User: The target is a GIY-YIG domain-containing protein from Patescibacteria group. Here are its sequence and that of the starting binder, an antibody Fv. Each chain is numbered sequentially; H: and L: mark the binder's heavy and light chains, and residues without a prefix belong to the target.

Target: MCRDHWFVYMLRCADGSLYTDVTDDVEGAIHDHNNGGGTAYTRTRQPVFLTYSEEYMNRRDAQRRAASIRRLKRAEKERLLVVANLSALEGPATA

Starting binder: VH: QVQLQESGPGLVKPSETLSLTCTVSGGSSGPGLILWTWIRQSPGKGLEWIGHINQFGNTAYNPSLKSRLTISIDTSKTQFSLKLSSVTAADTAIYYCVRLKVEELDDIWGQGTMVTVSS VL: DIQMTQSPSSLSASVGDRVTITCQASQDVRNYVNWYQQKPGKAPKLLIYDASKLQTGVPSRFSGSGSGTDFTFTISSLQPEDIATYFCQHIYRGRSAFGGGTKVEIK

Modelled complex:
């Protein structure tokens, strides 16, 4: 089901740092970051992996949330990832 | 100020479905990841995390309860609910609803409601 | 499943005593452990988060330490108002579990 227009997403970079941005296509953004199409920040920190995302119905709300996440302390960002259950290690319960 | 209140029947017969609603009042918490959470406590025993739902509808359930458990949130996000099917006496407990704001680890608890499973 | 094994289940101490409670997680949960205080008839109250950080308004006699699997909660000088049951909790990888609790009494 396609019900998304915009996503706030967080990437774990190769140096262990966290990167936050907004996109309407999370899979495409990740591909770009890992194939030289990312930002100055992510180009030197490949490979990157998706660790968190949130869906929004409009770009402005997603941008506001991304700005809020960027201002969080590192420990707060890390708690968001751990608690939000977006880890591939947990997998869906049906598997 | 945000306040939470549990509501639902205090007595449920074995094999039936326990259904509780948590009503949220006092306005919105603003942006952030919020986990709308159910926790229960057997009298004289410990606390048990049941599960949660975030504002986007994503759920996580205690594996021991997962097969009988549904947590849902209404479209206005002023209520969230718990359904636990096929209850037994082991499900007798005080049930709490909790709002957890993940980034700041700010939790707000309801007062709790006693649910007894008995014939 | 990550279980939290808490000990002791109860203890009795004098006012002014140092009280220590431990929790062991069945798997590495890094520092994502909370400690709660619960008085009879009330909902639990968060005292310590991220293993060692004091929640706003909590007296400094309460402290926590540990990481990985072994966690300790300490009351440096027990006060009469500290009579309660204490619980550890992990919140890790989208799930949570509580320890069995420790009832603390004044002798």
């Amino acid at each position: 089901m396609c019900r998304d227009h915009w996503f706030v997403y967080m990437l774990r970079c190769a140096d262990g740092s966290l990167y936050t941005d907004v996109t309407d296509d999370v899979e495409g953004a990740i591909h770009d970051h890992n194939n030289g199409g990312g930002t100055a920040y992510t180009r030197t920190r490949q490979p990157v992996f998706l660790t968190y995302s949130e869906e929004y119905m409009n770009r402005r709300d997603a941008q506001r949330r991304a700005a809020s996440i960027r201002r969080l302390k590192r420990a707060e960002k890390e708690r968001l990832l751990v608690v939000a259950n977006l880890s591939a290690l947990e997998g869906p319960a049906t598997a | 100020q945000v306040q939470l209140q549990e509501s639902g029947p205090g007595l449920v017969k074995p094999s039936e479905t326990l259904s509780l609603t948590c009503t949220v009042s006092g306005g919105s918490s603003g942006p952030g990841l919020i986990l709308w959470t159910w926790i229960r406590q057997s009298p004289g025993k410990g606390l048990e995390w049941i599960g949660h739902i975030n504002q986007f509808g994503n759920t996580a359930y205690n594996p021991s309860l997962k097969s009988r458990l549904t947590i849902s949130i209404d479209t206005s996000k002023t209520q969230f609910s718990l359904k636990l099917s096929s209850v037994t006496a082991a499900d007798t407990a005080i049930y709490y609803c909790v709002r957890l704001k993940v980034e700041e680890l700010d939790d707000i608890w309801g007062q709790g409601t006693m649910v007894t499973v008995s014939s | 499943d990550i279980q939290m094994t808490q000990s002791p289940s109860s203890l009795s101490a004098s006012v002014g005593d140092r009280v220590t409670i431990t929790c062991q997680a069945s798997q590495d949960v890094r520092n994502y452990v909370n400690w709660y205080q619960q008085k009879p008839g009330k909902a639990p109250k968060l005292l310590i988060y991220d293993a060692s950080k004091l929640q706003t308004g909590v007296p400094s006699r309460f402290s926590g330490s540990g990481s990985g699997t072994d966690f300790t909660f300490t009351i440096s000088s027990l006060q009469p108002e500290d009579i309660a049951t204490y619980f550890c909790q992990h919140i890790y990888r989208g799930r949570s579990a509580f320890g069995g609790g420790t009832k603390v009494e004044i002798k």

All structures and binding effects discussed here are computed, and none has been measured. To begin: H:Asn54 in CDR-H2 has no steady contact with the target. Does H:Asn54Asp weaken or strengthen the predicted association?

Model: It strengthens it, by prediction, and becomes the best design so far. The contacts don't explain why: H:Asp54 also lacks a steady contact, and H:Leu35 even loses its packing on Val83.

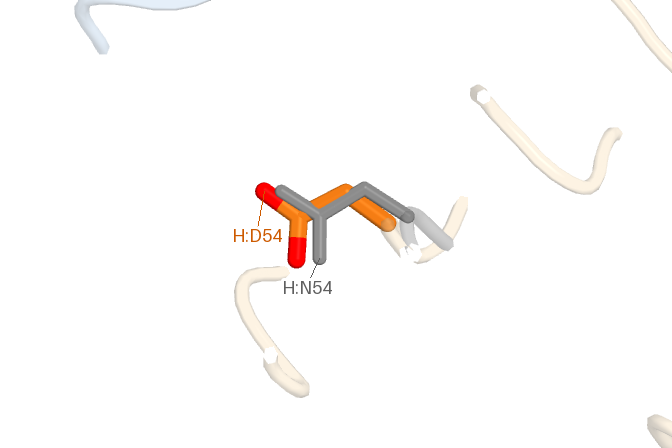
H:Asn54Asp, with the old side chain in gray and the new one in orange; no target residue (these are drawn in blue) is close enough to appear. Each close-up shows one of several predicted models, with close polar atoms joined by dashes; the text goes by what most predictions agree on, which may be fewer bonds.

User: Next, a double change, H:Gly32Ser + H:Glu103Gln. H:Gly32 in CDR-H1 only grazes Arg65. H:Glu103 in CDR-H3 forms a salt bridge with Arg65, packs against Leu72 and Leu80, and its backbone hydrogen-bonds to Arg79. Claim: this variant is a better predicted binder than the best design so far. Agree or disagree?

Model: Disagree; it is predicted to bind far worse, so the best design so far stays. Neither new residue is placed reliably by the model. Glutamine is neutral and cannot keep the salt bridge to Arg65, which may contribute, but this round can't separate the two changes.

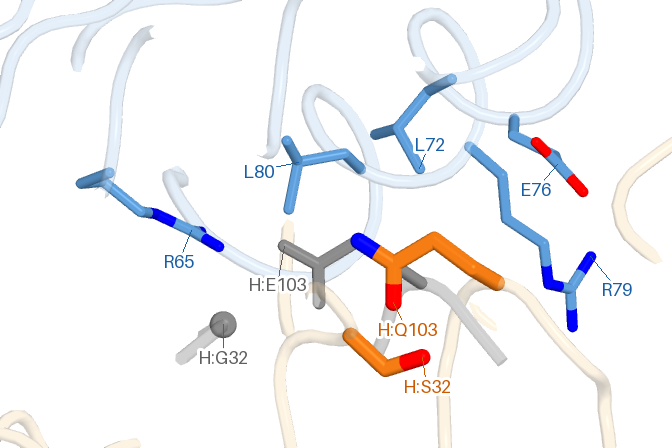
H:Gly32Ser + H:Glu103Gln, near Arg65, Leu72, Glu76, Arg79 and Leu80.

User: Take H:Gly32 by itself, then, still just grazing Arg65. In the computational model, does H:Gly32Ala tighten or loosen the complex?

Model: Neither; the prediction is about level, and the change is not carried forward. H:Ala32 grazes Arg65 as glycine did. Next to it, H:Pro31 gains packing on Arg65 and a backbone hydrogen bond to Ser68, while H:Val102 loses its packing on Arg79. These shifts may roughly cancel.

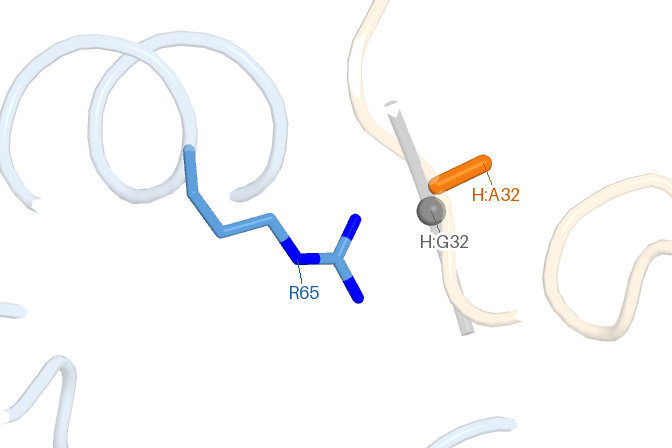
H:Gly32Ala, beside Arg65.

User: Over to the light chain. L:Tyr32 in CDR-L1 packs on Arg79 and Val82. Does L:Tyr32Ser improve predicted binding, or is it a liability?

Model: It's a liability: predicted binding is worse, and the tyrosine stays. L:Ser32 makes only slight contact with Val82 and Val83, and L:Gly94 loses a backbone hydrogen bond with Val82. Serine is probably too small to replace the broad aromatic ring.

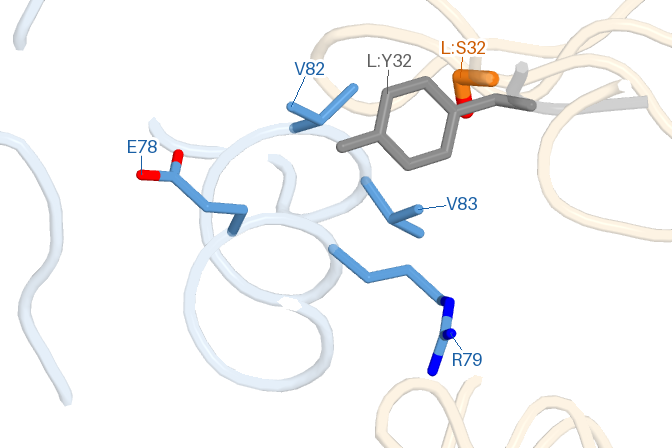
L:Tyr32Ser, near Glu78, Arg79, Val82 and Val83.

User: L:Ile91 in CDR-L3 packs on Val83. L:Ile91Leu: keep or toss, going by predicted binding?

Model: Keep; predicted binding improves, and this is now the best design so far. L:Leu91 packs on the same Val83, so the listed contacts don't account for the gain. They show only that leucine preserves the greasy contact.

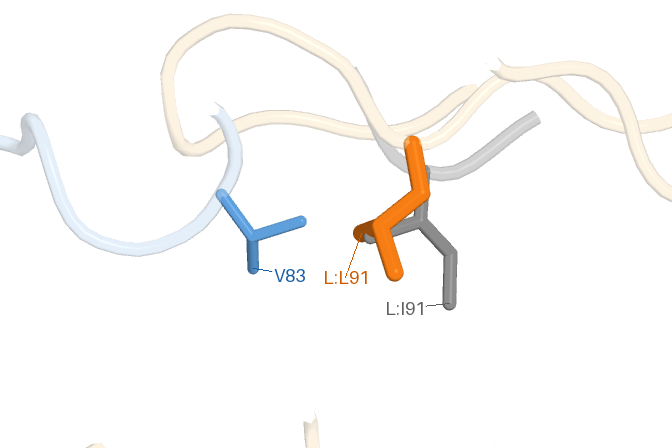
L:Ile91Leu, against Val83.

User: L:Tyr49 is a framework residue that lightly touches Arg79. Is the L:Tyr49Gly variant worse at binding, by prediction, than the best design so far?

Model: No, they're comparable, and the best design so far keeps its tyrosine. L:Gly49 has no steady contact with the target. The tyrosine's light touch was probably contributing little.

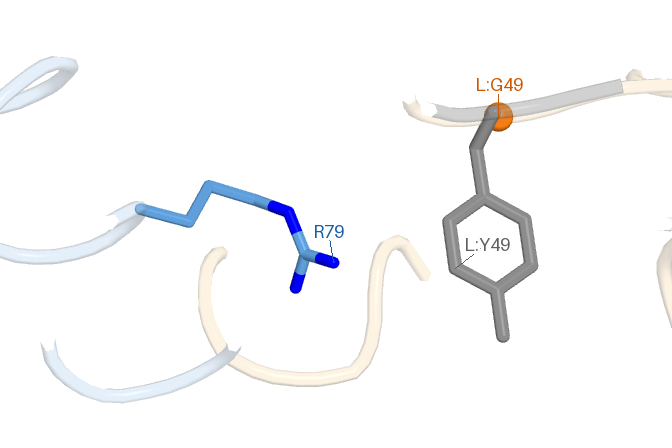
L:Tyr49Gly, near Arg79.

User: Same position, opposite idea: a large, charged side chain. Does L:Tyr49Arg weaken or strengthen the predicted association?

Model: It does neither, to any clear degree, so it isn't carried forward. L:Arg49 sits close to Arg79, and both are positive. L:Lys53, which had been the positive residue near Arg79, no longer is. One unfavorable pairing may simply have replaced another.

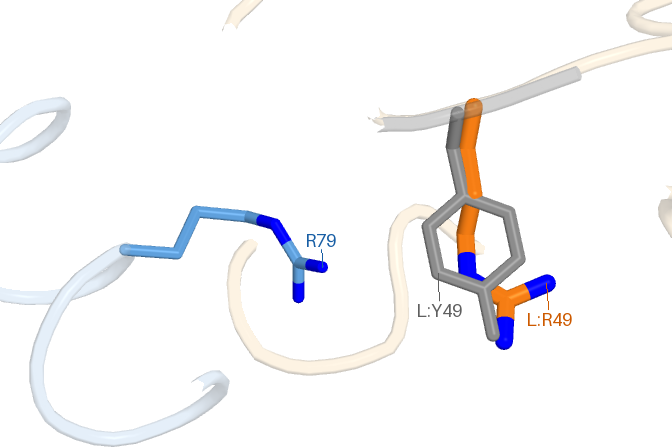
L:Tyr49Arg, near Arg79.

User: Now a pair on the heavy chain, H:Leu33Ile + H:Asn58Arg. H:Leu33 in CDR-H1 packs on Leu80 and Ala84; H:Asn58 in CDR-H2 has no steady contact. Claim: this variant is a better predicted binder than the best design so far. Agree or disagree?

Model: Agree; it is predicted to bind better, and it becomes the best design so far. H:Ile33 keeps Leu80 and Ala84 and adds Glu54. The side chain of H:Arg58 hydrogen-bonds to Tyr52 and to the backbone of Ser53, and packs on Leu86. H:His52 now packs on Leu86 and H:Val102 on Ala84, though L:Gly94 loses a backbone bond with Val83. Arginine's length and polarity plausibly help it reach new partners, but the two changes came together, so the credit is shared.

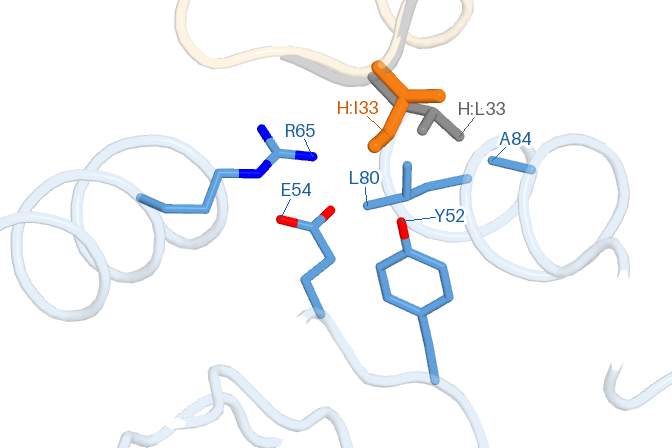
H:Leu33Ile, near Tyr52, Glu54, Arg65, Leu80 and Ala84.

User: H:Ile33 now packs on Glu54, Leu80 and Ala84. In the computational model, does H:Ile33Val tighten or loosen the complex?

Model: Neither; the two are predicted to be about equal, and isoleucine remains. H:Val33 still packs on Leu80 and Ala84 but drops Glu54. Keeping a branched hydrophobic side chain against those two residues seems to be enough.

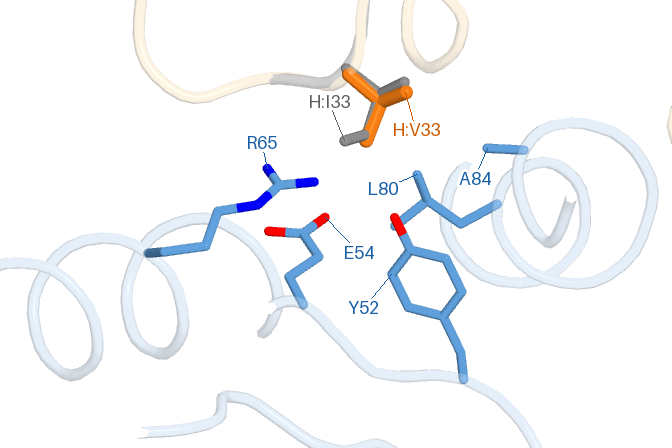
H:Ile33Val, near Tyr52, Glu54, Arg65, Leu80 and Ala84.

User: Another pair: H:Leu35Ile + H:Glu103Leu. H:Leu35 in CDR-H1 lightly touches Val83 and Leu86. H:Glu103 still has its salt bridge with Arg65, its packing on Leu72 and Leu80, and its backbone bond to Arg79. Does the pair improve predicted binding, or is it a liability?

Model: It's a severe liability, with predicted binding far worse, so neither change is kept. H:Ile35 packs on Ala84, and H:Leu103 on Leu72, Glu76 and Leu80, but the salt bridge and the backbone bond are gone. H:Ile33 also loses Leu80, and H:Arg58 loses Tyr52 and Leu86, while L:Tyr32 gains Val83. Leucine keeps the greasy contacts but has no charge to offer Arg65. That may matter, though the shares of the two changes are unresolved.

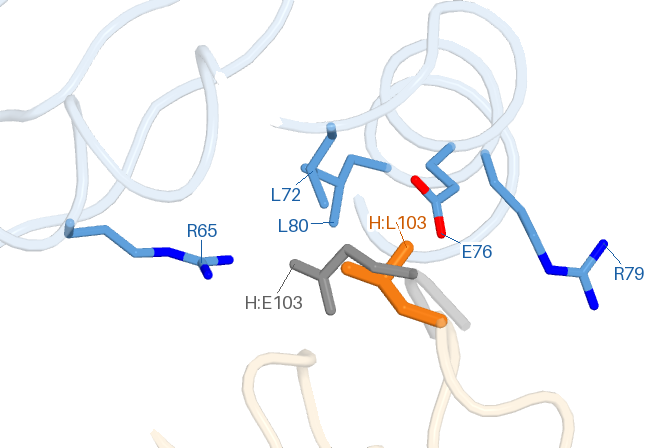
H:Glu103Leu, near Arg65, Leu72, Glu76, Arg79 and Leu80.

User: H:Val102 in CDR-H3 packs on Arg79, Val83 and Ala84, and its backbone hydrogen-bonds to Arg79. H:Val102Asp: keep or toss, going by predicted binding?

Model: Toss; predicted binding is far worse, and valine stays. The model gives H:Asp102 no reliable placement. A charged side chain probably suits the hydrophobic surface of Val83 and Ala84 badly, even with Arg79 close by.

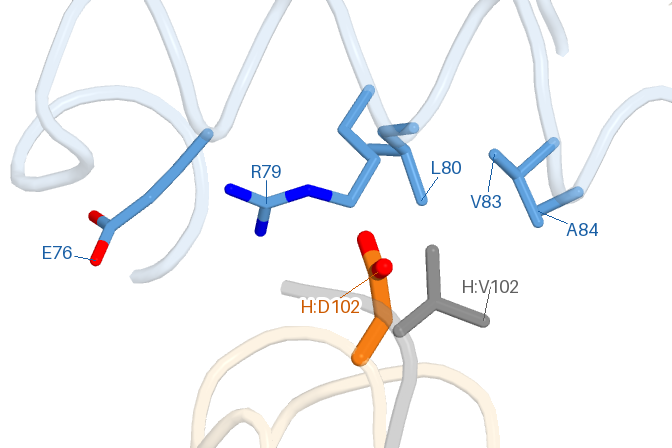
H:Val102Asp, laid onto the earlier design's pose, near Glu76, Arg79, Leu80, Val83 and Ala84.

User: H:Phe56 in CDR-H2 packs on Glu54 and Tyr56. Is the H:Phe56Trp variant worse at binding, by prediction, than the best design so far?

Model: Yes, worse, so phenylalanine stays. Yet H:Trp56 packs on Glu54, Glu55 and Tyr56, its side chain hydrogen-bonds to the backbone of Glu55, and H:Leu35 gains Leu86. Against that, H:Arg58 loses its hydrogen bond to Tyr52. The bulkier ring may disturb its neighbor, but the contacts alone don't settle it.

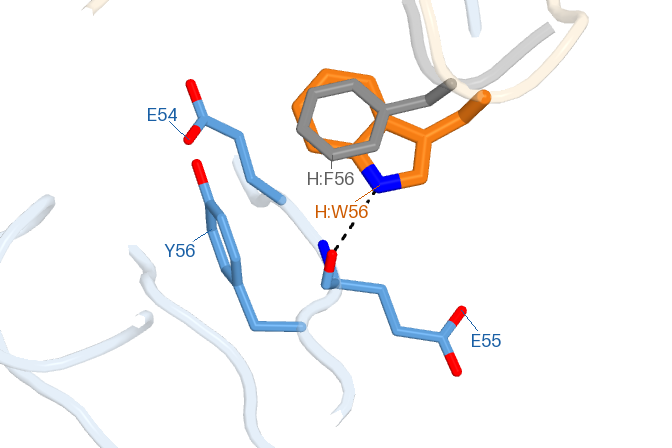
H:Phe56Trp, near Glu54, Glu55 and Tyr56.

User: H:Pro31 in CDR-H1 just brushes Ser68. Does H:Pro31Gln weaken or strengthen the predicted association?

Model: Neither; it is predicted to be about the same, and proline stays. H:Gln31 brushes Arg65 as well as Ser68. Contacts that light probably carry little weight.

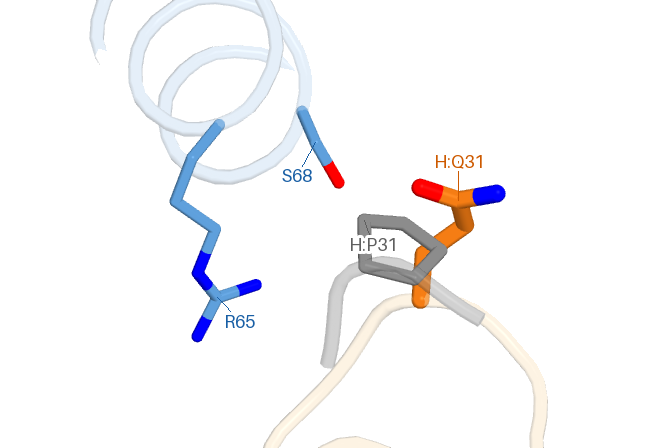
H:Pro31Gln, near Arg65 and Ser68.

User: Back to H:Glu103, with its contacts to Arg65, Leu72, Leu80 and Arg79 intact, and this time changed alone. Claim: H:Glu103Tyr is a better predicted binder than the best design so far. Agree or disagree?

Model: Disagree; it is predicted to bind far worse, and glutamate stays. H:Tyr103 has no reliable placement in the model. Tyrosine is bulkier and lacks the negative charge that pairs with Arg65, and either difference could be to blame.

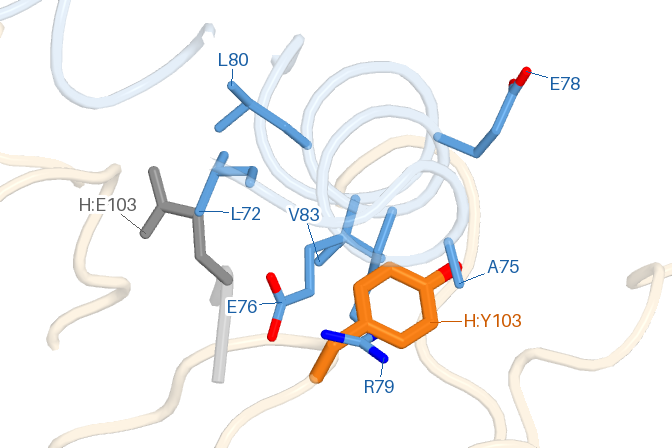
H:Glu103Tyr, laid onto the earlier design's pose, near Leu72, Ala75, Glu76, Glu78, Arg79, Leu80 and Val83.

User: L:Leu91 packs on Val83. In the computational model, does L:Leu91Pro tighten or loosen the complex?

Model: It loosens it drastically: predicted binding is far worse, and leucine stays. L:Pro91 isn't placed with any confidence. Proline's rigid ring restricts the backbone, which may upset the loop.

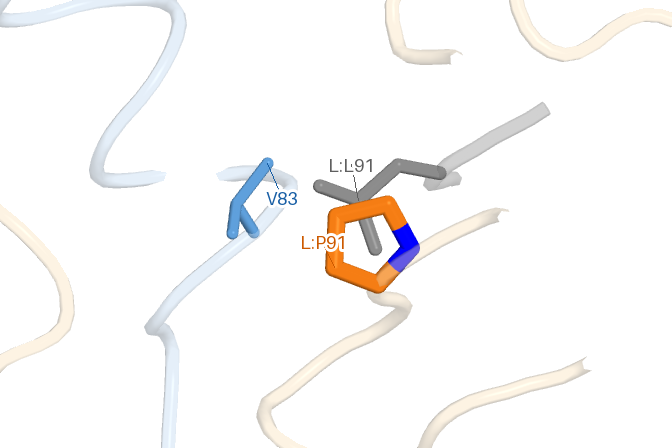
L:Leu91Pro, near Val83.

User: H:Phe56 again, packed on Glu54 and Tyr56. Does H:Phe56Arg improve predicted binding, or is it a liability?

Model: It's a liability; predicted binding is worse, and phenylalanine stays. The side chain of H:Arg56 hydrogen-bonds to the backbone of Glu55, but the aromatic packing is gone, and H:Arg58 loses its bonds to Tyr52 and Ser53. Positive charge beside the glutamates apparently doesn't make up for those losses.

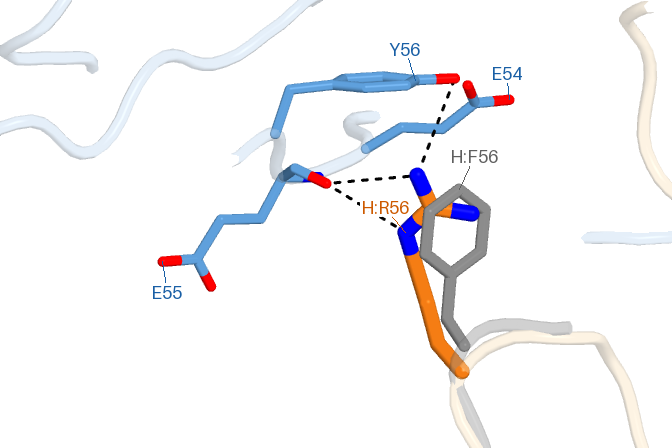
H:Phe56Arg, near Glu54, Glu55 and Tyr56.

User: L:Arg93 in CDR-L3 pairs with Val82 through a backbone-to-backbone hydrogen bond. L:Arg93Gly: keep or toss, going by predicted binding?

Model: Keep; predicted binding improves, and this becomes the best design so far. L:Gly93 retains the backbone bond, while L:Tyr32 gains packing on Val83 and L:Arg95 on Leu89. The useful contact here never depended on the arginine side chain, and removing it may give the neighbors room.

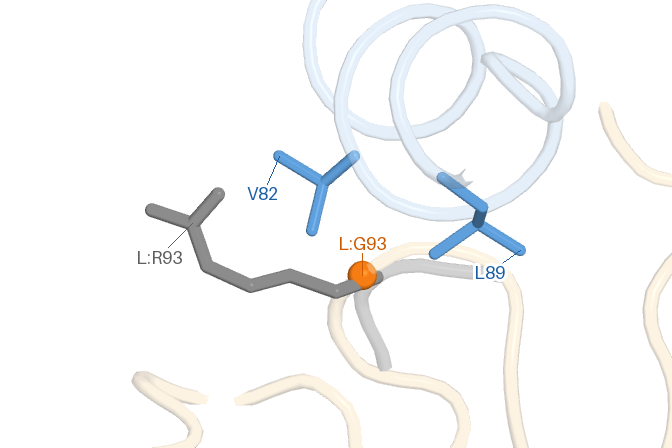
L:Arg93Gly, near Val82 and Leu89.

User: H:Pro31 still only brushes Ser68. Is the H:Pro31Ser variant worse at binding, by prediction, than the best design so far?

Model: No, they're comparable, so proline stays. H:Ser31 hydrogen-bonds to Ser68, but one polar contact there seems to add little overall.

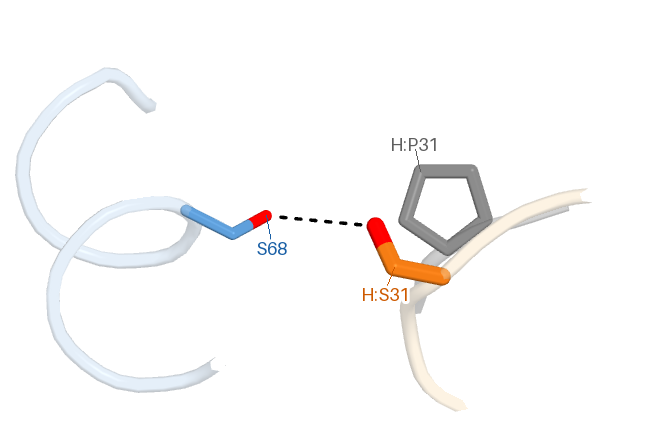
H:Pro31Ser, near Ser68.

User: Which design ends up on top, and what does this target want from a binder?

Model: The overall best carries H:Asn54Asp, L:Ile91Leu, H:Leu33Ile + H:Asn58Arg and L:Arg93Gly, and is predicted to bind far better than the start.

Final binder: VH: QVQLQESGPGLVKPSETLSLTCTVSGGSSGPGIILWTWIRQSPGKGLEWIGHIDQFGRTAYNPSLKSRLTISIDTSKTQFSLKLSSVTAADTAIYYCVRLKVEELDDIWGQGTMVTVSS VL: DIQMTQSPSSLSASVGDRVTITCQASQDVRNYVNWYQQKPGKAPKLLIYDASKLQTGVPSRFSGSGSGTDFTFTISSLQPEDIATYFCQHLYGGRSAFGGGTKVEIK

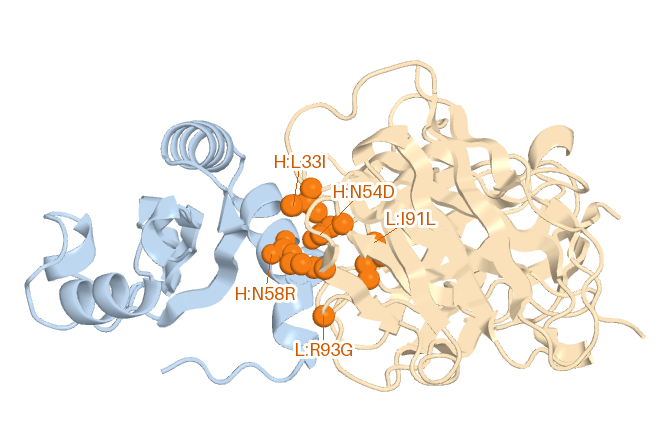
The whole final complex, with the target in pale blue, the binder in pale orange, and the side chains that differ from the start as orange spheres.

The predictions favor a binder that matches a mixed surface: a greasy helical patch around Leu80, Val82, Val83 and Ala84, bordered by charged residues and a strand at Tyr52 to Tyr56.

At H:103, keep glutamate, which pairs with Arg65. Tyrosine alone is predicted to be far worse, and glutamine and leucine fail equally badly, though each came with a second change. At H:102, valine suits the greasy patch and aspartate does not. H:33 accepts isoleucine or valine against Leu80 and Ala84. At H:56, phenylalanine is favored over both tryptophan and arginine, so neither extra size nor positive charge helps. Arginine at H:58 reaches Tyr52, Ser53 and Leu86, although its benefit was only seen together with H:Leu33Ile.

On the light chain, L:32 favors a broad aromatic ring over small serine. L:91 wants a hydrophobic side chain, leucine ahead of isoleucine, and not proline. L:93 works through its backbone, so glycine serves well. The aspartate at L:50, never varied, forms a salt bridge with Arg79.

H:31, H:32 and L:49 matter less: the single changes tried there leave predicted binding about level. The gain from H:Asn54Asp remains unexplained, a reminder that contacts don't tell the whole story.